Q: The site on this target has a single aromatic residue, a tyrosine on a helix, set among mostly small and greasy side chains with a few charged ones. The target is a tetratricopeptide repeat protein from Bacteroidales, possibly one domain of it, and the binder is a nanobody. What should I know before we go through the edits?
Target sequence: MNAPEAIKLLSDYIARNPEDDEAYTLRGLKHFGNGQRALAINDYLEAIRINPESRARLALKSANEILDFYNKDLFNP
Starting nanobody: EVQLQASGGGLVQAGGSLRLSCAASGRLFRFLESAWFRQAPGKEREFVTAISDDGGSTSYTDSVKGRFTISRDNAKNTVYLEMNSLKPEDTAVYYCATSLSDGGHLLRRPSDYMYWGQGTQVTVSS

In silico complex, binder last:
Amino acid sequence: MNAPEAIKLLSDYIARNPEDDEAYTLRGLKHFGNGQRALAINDYLEAIRINPESRARLALKSANEILDFYNKDLFNP
Amino acid sequence: EVQLQASGGGLVQAGGSLRLSCAASGRLFRFLESAWFRQAPGKEREFVTAISDDGGSTSYTDSVKGRFTISRDNAKNTVYLEMNSLKPEDTAVYYCATSLSDGGHLLRRPSDYMYWGQGTQVTVSS
Repeated sequence: MNAPEAIKLLSDYIARNPEDDEAYTLRGLKHFGNGQRALAINDYLEAIRINPESRARLALKSANEILDFYNKDLFNP
Repeated sequence: EVQLQASGGGLVQAGGSLRLSCAASGRLFRFLESAWFRQAPGKEREFVTAISDDGGSTSYTDSVKGRFTISRDNAKNTVYLEMNSLKPEDTAVYYCATSLSDGGHLLRRPSDYMYWGQGTQVTVSS
């Protein structure tokens, strides 16, 4: 299914299951693949808040490495 | 959390058929990409086939194209592998796996998969 469709279904699921950290991780991954990095990071952080051992930690690390790379290009020619 | 249980392996003569099943737990299974991998004795675990979360896309390693078919039934939380025209070289332990997809191409590396089932042995005699 395409990313917007998956995001909608996951949002409906999350509304009924707000403590399911894997659902936030999944929605974050769909946001990230859809170019919505800020929304992805927010979902990863919520997953980690719910479960500190969430697999979203790996996704967040990857997203932050992209941000760090961009910042290094601005400040470190 | 997703738990996976593969079944349906066994001993079959060359040219025969088997159907493997991978039963999944968890309400998020319909959002997960799934795959079959296999490992022959003394070899590394290798990609066999993958299927998208809705079954709309599939990918196969070249050696099984036309002989193996991956499918899924999200109402039953199950992934299947139909194996036809089996060859002795197909002998291996078969593993099912699932991953959180980022919406890209179907994933092929074992490191791309987060949840793994216990294997089921497939033995193809000549």

A: That tyrosine is Y13. In the starting design, the binder's CDR1 lies over it: R27 and L28 pack on Y13, L28 also reaches E22, A23 and L26, F31 packs on M1, L9, L10 and L26, and L32 packs on L26. In CDR2, D53 and D54 hydrogen-bond to the backbone of M1. In CDR3, L100 packs on T25, L26 and L29, M114 packs on R55, and Y115 hydrogen-bonds to E22 and R55. Residues are numbered sequentially along each chain. Structures and binding effects alike are computed, not measured, and may be mistaken.

Q: The first candidate carries L100T+D102L, both in CDR3. What happens?

A: L100 packs on T25, L26 and L29, while D102 only grazes L29 and G33. The predicted effect is neutral, so the starting design stays the current lead. T100 keeps only L29, and L102 makes faint contacts with L29, F32, Y44 and S62. Threonine is smaller and more polar than leucine, which may explain the narrower contact, but the pair cannot be separated.

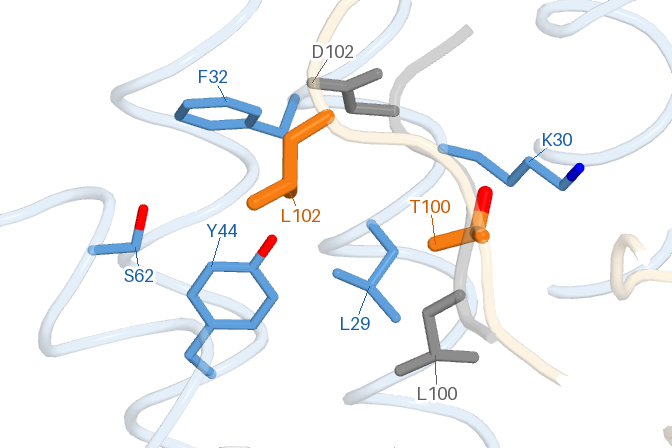
Edits L100T and D102L near target residues L29, K30, F32, Y44 and S62, with the old side chains gray, the new ones orange and the target's residues blue. These views use one predicted model apiece and draw its polar contacts as dashes; the text follows the consensus of the predictions, so the two can differ.

Q: Next is H105Y, further along CDR3. Does a tyrosine there matter?

A: H105 has no steady contact with the target. The candidate ranks level with the current lead, which is kept. Y105 finds no steady contact either, so the likely reason is simply that this side chain sits away from the interface.

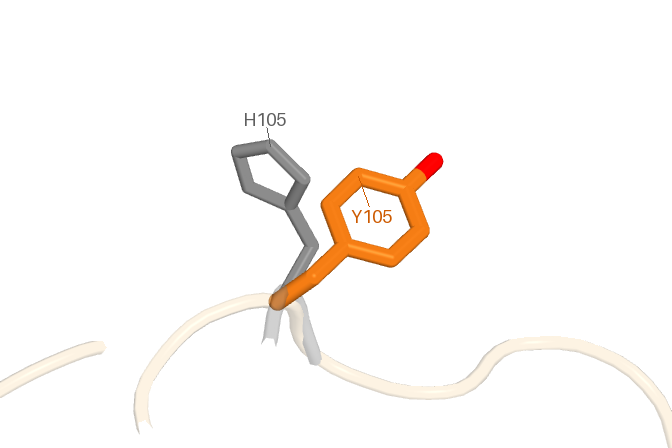
Edit H105Y, with no target residue close enough to be drawn.

Q: Then L32P+M114D, one edit in CDR1 and one in CDR3?

A: L32 packs on the target's L26, and M114 on its R55. This candidate is predicted to impair binding, and neither edit is carried forward. The model gives no reliable placement for it, so its new contacts can't be read. Proline restricts the backbone and could disturb CDR1, but the pair alone doesn't show which edit is responsible.

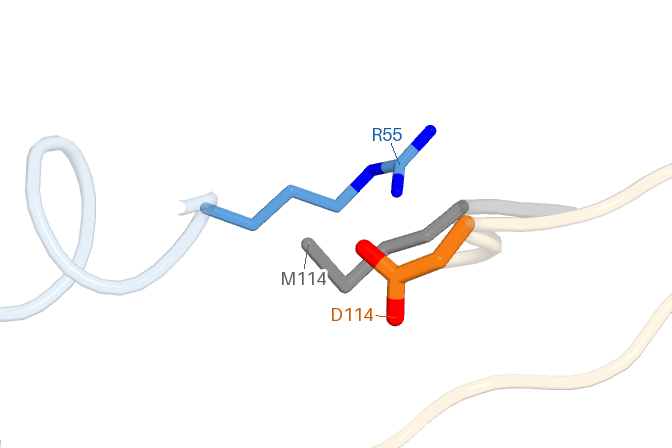
Edit M114D near target residue R55.

Q: What about L100I, a change of shape more than of chemistry?

A: L100 still packs on T25, L26 and L29 in the current lead. The swap brings no predicted change, and leucine stays. I100 packs on L26 and L29 but not T25. The two side chains are equally greasy and similar in size, which probably explains the tie.

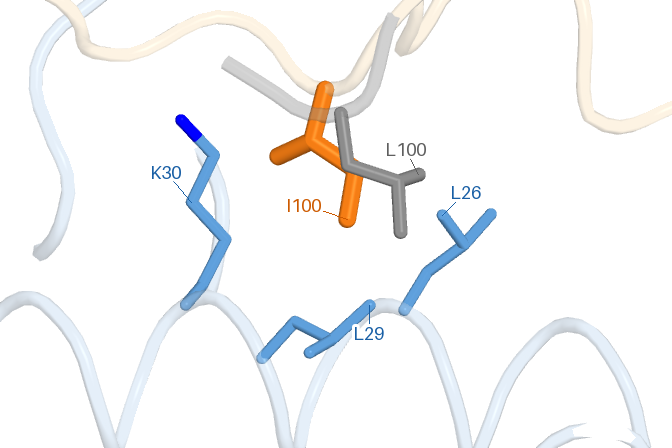
Edit L100I near target residues L26, L29 and K30.

Q: Now R27Y, at the start of CDR1. R27 is the residue packing on Y13, isn't it?

A: It is, and that is its only listed contact. The edit is predicted to improve binding by a large margin, so R27Y joins the current lead. Y27 packs on the same Y13. An aromatic ring in place of a charged chain plausibly suits that neighbor better, though the contact list alone doesn't account for so large a gain.

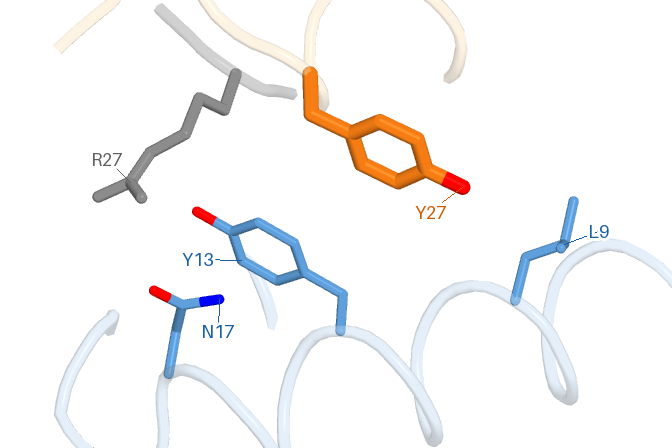
Edit R27Y near target residues L9, Y13 and N17.

Q: The next candidate is Y27R+D54S. One edit restores the arginine, and the other shortens a CDR2 side chain and removes its charge. How does it do?

A: In the current lead Y27 packs on Y13, and D54 just brushes M1. The candidate ranks far lower in the predictions, and both edits are dropped. It has no dependable modelled pose, so there are no new contacts to interpret. Losing the ring at 27 fits the previous result, but D54S may contribute too.

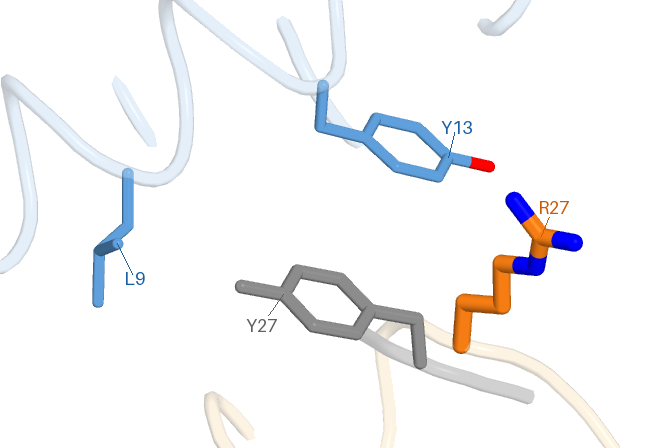
Edit Y27R near target residues L9 and Y13.

Q: And L32K+L100W, which puts a charge in CDR1 and a large ring in CDR3?

A: The residues replaced are L32, which packs on L26, and L100, which packs on T25, L26 and L29. There is a predicted gain, and both edits enter the current lead. K32 forms a salt bridge with E22 while still packing on L26. W100 packs on E22, T25, L26, L29 and R55. Opposite charges at 32 and a broader surface at 100 are both reasonable explanations, but the two edits were only tried together.

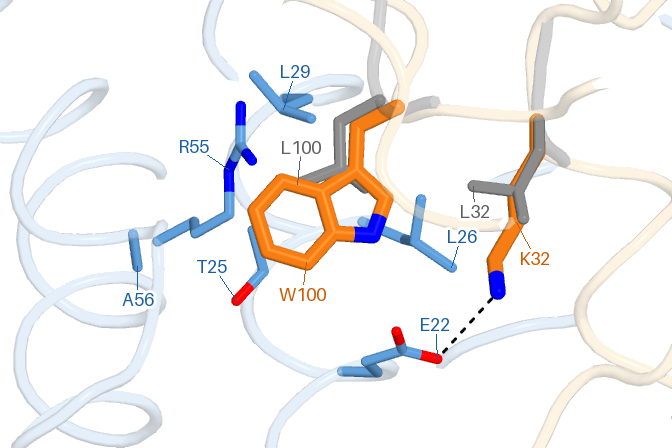
Edits L32K and L100W near target residues E22, T25, L26, L29, R55 and A56.

Q: Next comes F31D+D102L. What was F31 doing?

A: F31, in CDR1, packs on M1, A6, L9, L10 and L26 of the target, and D102 only skims L29. Binding is predicted to be much worse, so the current lead is unchanged. No trustworthy pose comes out of the model. A small charged side chain is a poor match for that greasy pocket, which probably accounts for much of the loss, though D102L came along with it.

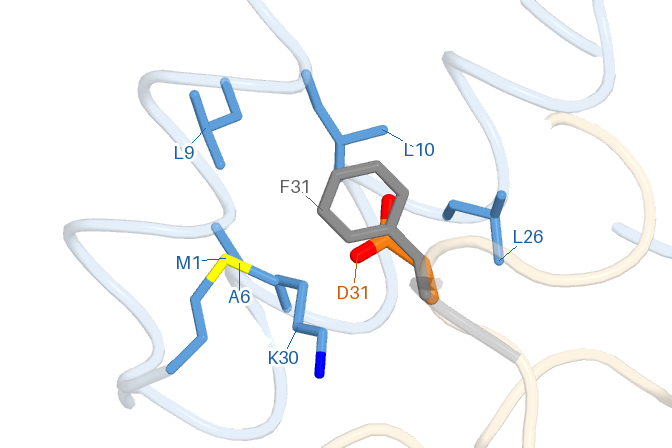
Edit F31D near target residues M1, A6, L9, L10, L26 and K30.

Q: L28F changes a CDR1 leucine into a bulkier greasy residue. Does the extra size help or hurt?

A: L28 packs on Y13, E22, A23 and L26. The predicted effect is strongly negative, and L28 stays. The pose is too uncertain to show where F28 goes. Since phenylalanine is also greasy, its greater bulk is the likelier problem.

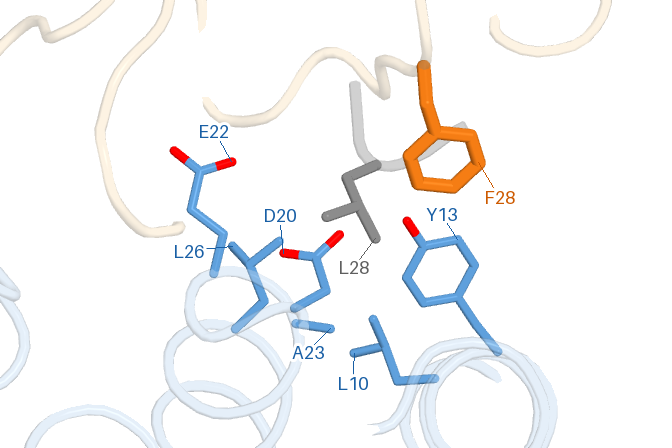
Edit L28F near target residues L10, Y13, D20, E22, A23 and L26.

Q: And F31L, which keeps position 31 greasy but removes the ring?

A: F31 has the same five partners as before: M1, A6, L9, L10 and L26. This edit, tried alone, costs a great deal in the predictions, and F31 is kept. The new placement can't be trusted in detail. Leucine is smaller and has no ring, so greasiness by itself seems not to be enough here.

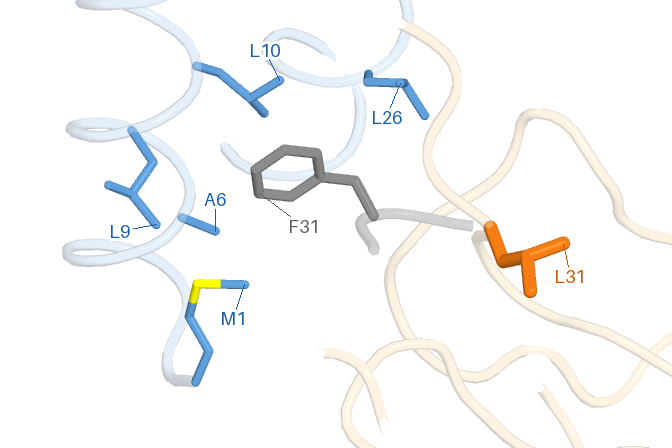
Edit F31L near target residues M1, A6, L9, L10 and L26.

Q: L28V+F31V trims both of those CDR1 residues at once. What is the result?

A: L28 covers Y13, E22, A23 and L26, and F31 covers M1, A6, L9, L10 and L26. The candidate ranks far worse than the current lead, which is retained. Again the model settles on no clear pose. Valine is smaller than either original, so lost packing is a fair inference, but the two contributions can't be divided.

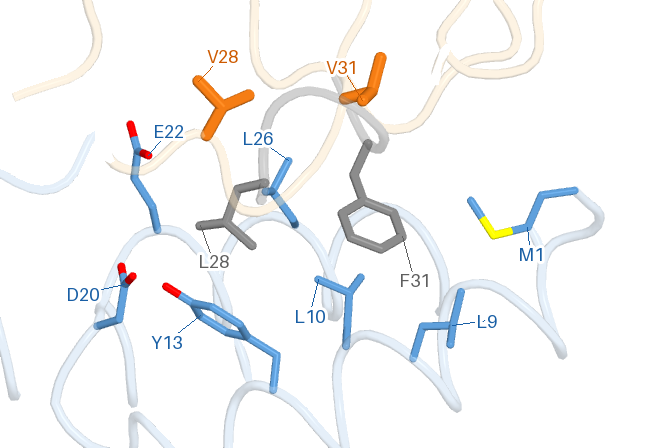
Edits L28V and F31V near target residues M1, L9, L10, Y13, D20, E22 and L26.

Q: Now D53Y+S101D, in CDR2 and CDR3. Doesn't D53 have a charged partner by this stage?

A: Yes, in the current lead D53 forms a salt bridge with K30, while S101 barely meets L29. The candidate ranks better, a predicted gain, and both edits are carried forward. Y53 hydrogen-bonds to the backbone of M1 and packs on M1, A6 and K30. D101 still only grazes L29. Elsewhere, D102 gains a salt bridge with K30, the backbone of F31 hydrogen-bonds to K30, and W100 loses T25. Tyrosine's larger, partly polar side chain may suit this mixed patch, but S101D could share the credit.

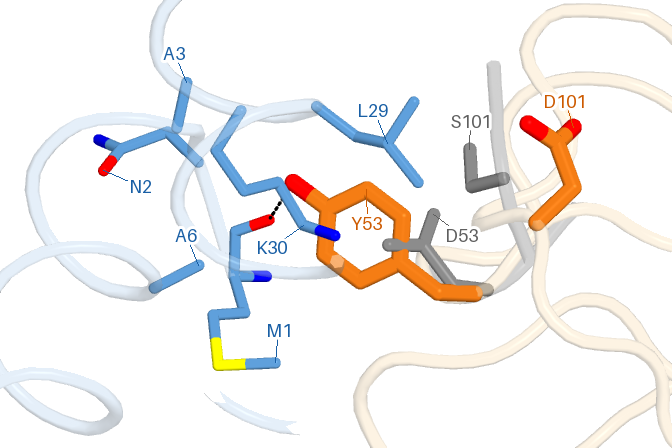
Edits D53Y and S101D near target residues M1, N2, A3, A6, L29 and K30.

Q: Y27R+H105Y tests arginine at 27 again, this time with the CDR3 tyrosine. How does it rank?

A: Y27 packs on Y13, and H105 has no steady contact. The pair is predicted to impair binding severely, and the current lead stands. R27 still packs on Y13, and Y105 still touches nothing steadily. D102 no longer packs on L29, nor Y115 on E22. Trading a ring for a charged chain beside Y13 is the likelier cause, since position 105 stays out of contact.

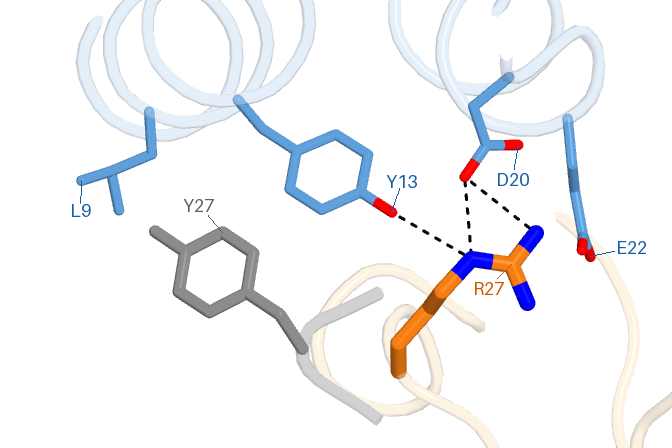
Edit Y27R near target residues L9, Y13, D20 and E22.

Q: And R30I+H105Y, which removes a positive charge from CDR1?

A: R30 only brushes M1, and H105 has no steady partner. The candidate ranks lower, a predicted loss, so R30 and H105 remain. I30 touches M1 just as lightly, Y105 stays out of contact, and D102 stops packing on L29. These contacts don't clearly explain the result.

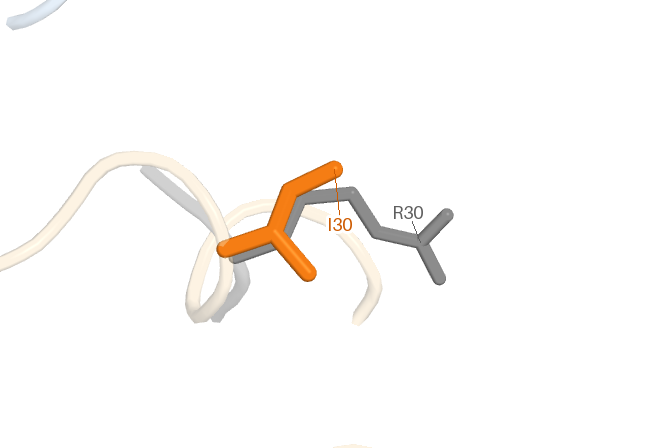
Edit R30I, with no target residue close enough to be drawn.

Q: H105Y+M114D brings back the aspartate at 114. Does it behave differently in this lead?

A: Here M114 barely meets E22, and H105 has no steady contact. The candidate is predicted to bind about as well as the current lead, which is kept. D114 lightly touches R55, and W100 gains A59. Y53 loses its hydrogen bond to the backbone of M1, D102 its packing on L29, and Y115 its packing on E22. Why these shifts leave the ranking level isn't clear from the contacts.

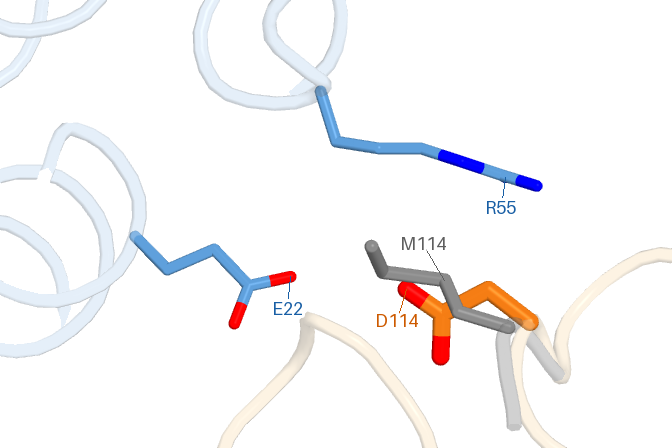
Edit M114D near target residues E22 and R55.

Q: Then G104S+M114D, both in CDR3?

A: G104 has no steady contact, and M114 only grazes E22. Predicted binding holds steady, and neither edit is adopted. S104 stays out of contact, while D114 packs on R55 and forms a salt bridge with it. The opposite charges make sense of that bridge, yet it brings no predicted advantage.

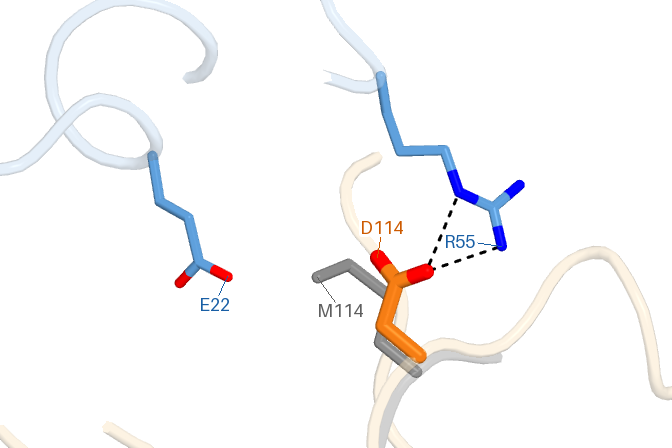
Edit M114D near target residues E22 and R55.

Q: So which design comes out on top?

A: The lead that emerged from D53Y+S101D. It carries R27Y, L32K, D53Y, L100W and S101D, and is predicted to bind far better than the start.
Best design: EVQLQASGGGLVQAGGSLRLSCAASGYLFRFKESAWFRQAPGKEREFVTAISYDGGSTSYTDSVKGRFTISRDNAKNTVYLEMNSLKPEDTAVYYCATSWDDGGHLLRRPSDYMYWGQGTQVTVSS

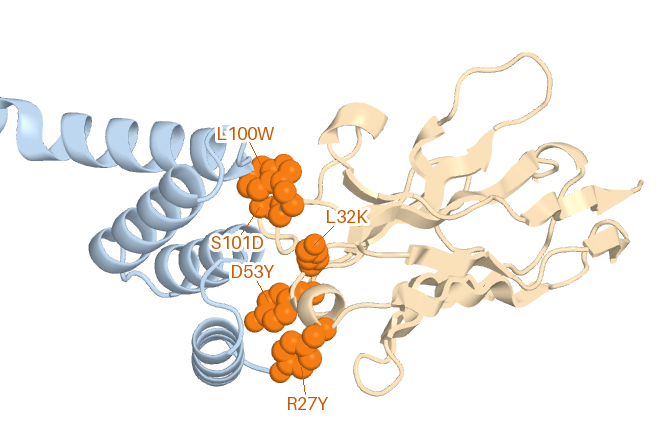
The whole final complex, with the target pale blue, the binder pale orange and the side chains that differ from the start as orange spheres.

Q: What does this target want from a binder, then?

A: The predictions favor a CDR1 built around three residues. Position 27 wants an aromatic side chain against Y13: tyrosine gained alone, and both candidates that returned to arginine fell far back, though each had a companion edit. Position 28 wants leucine, since phenylalanine alone did badly and valine did so alongside F31V. Position 31 wants phenylalanine over M1, A6, L9, L10 and L26; leucine alone was much worse, and aspartate and valine failed in pairs.

Around that core, lysine at 32 can pair with E22 and tryptophan at 100 can spread over L29, R55 and L58, but their gain is shared. Threonine and isoleucine at 100 made no difference in the starting design. Tyrosine at 53 suits M1, A6 and K30, with S101D possibly helping. D102 and Y115 complete the modelled interface through K30 and E22, though neither has been tested cleanly.

Avoid charge or lost bulk at 31, and avoid reshaping 28. Proline at 32 is a doubtful choice, and so is removing the arginine at 30, though both were tried only in pairs. Positions 105 and 114 look tolerant: H105Y alone changed nothing, and M114D held level in two later pairs. Effort is better spent where side chains meet the target firmly, and even there a new salt bridge doesn't guarantee a predicted gain.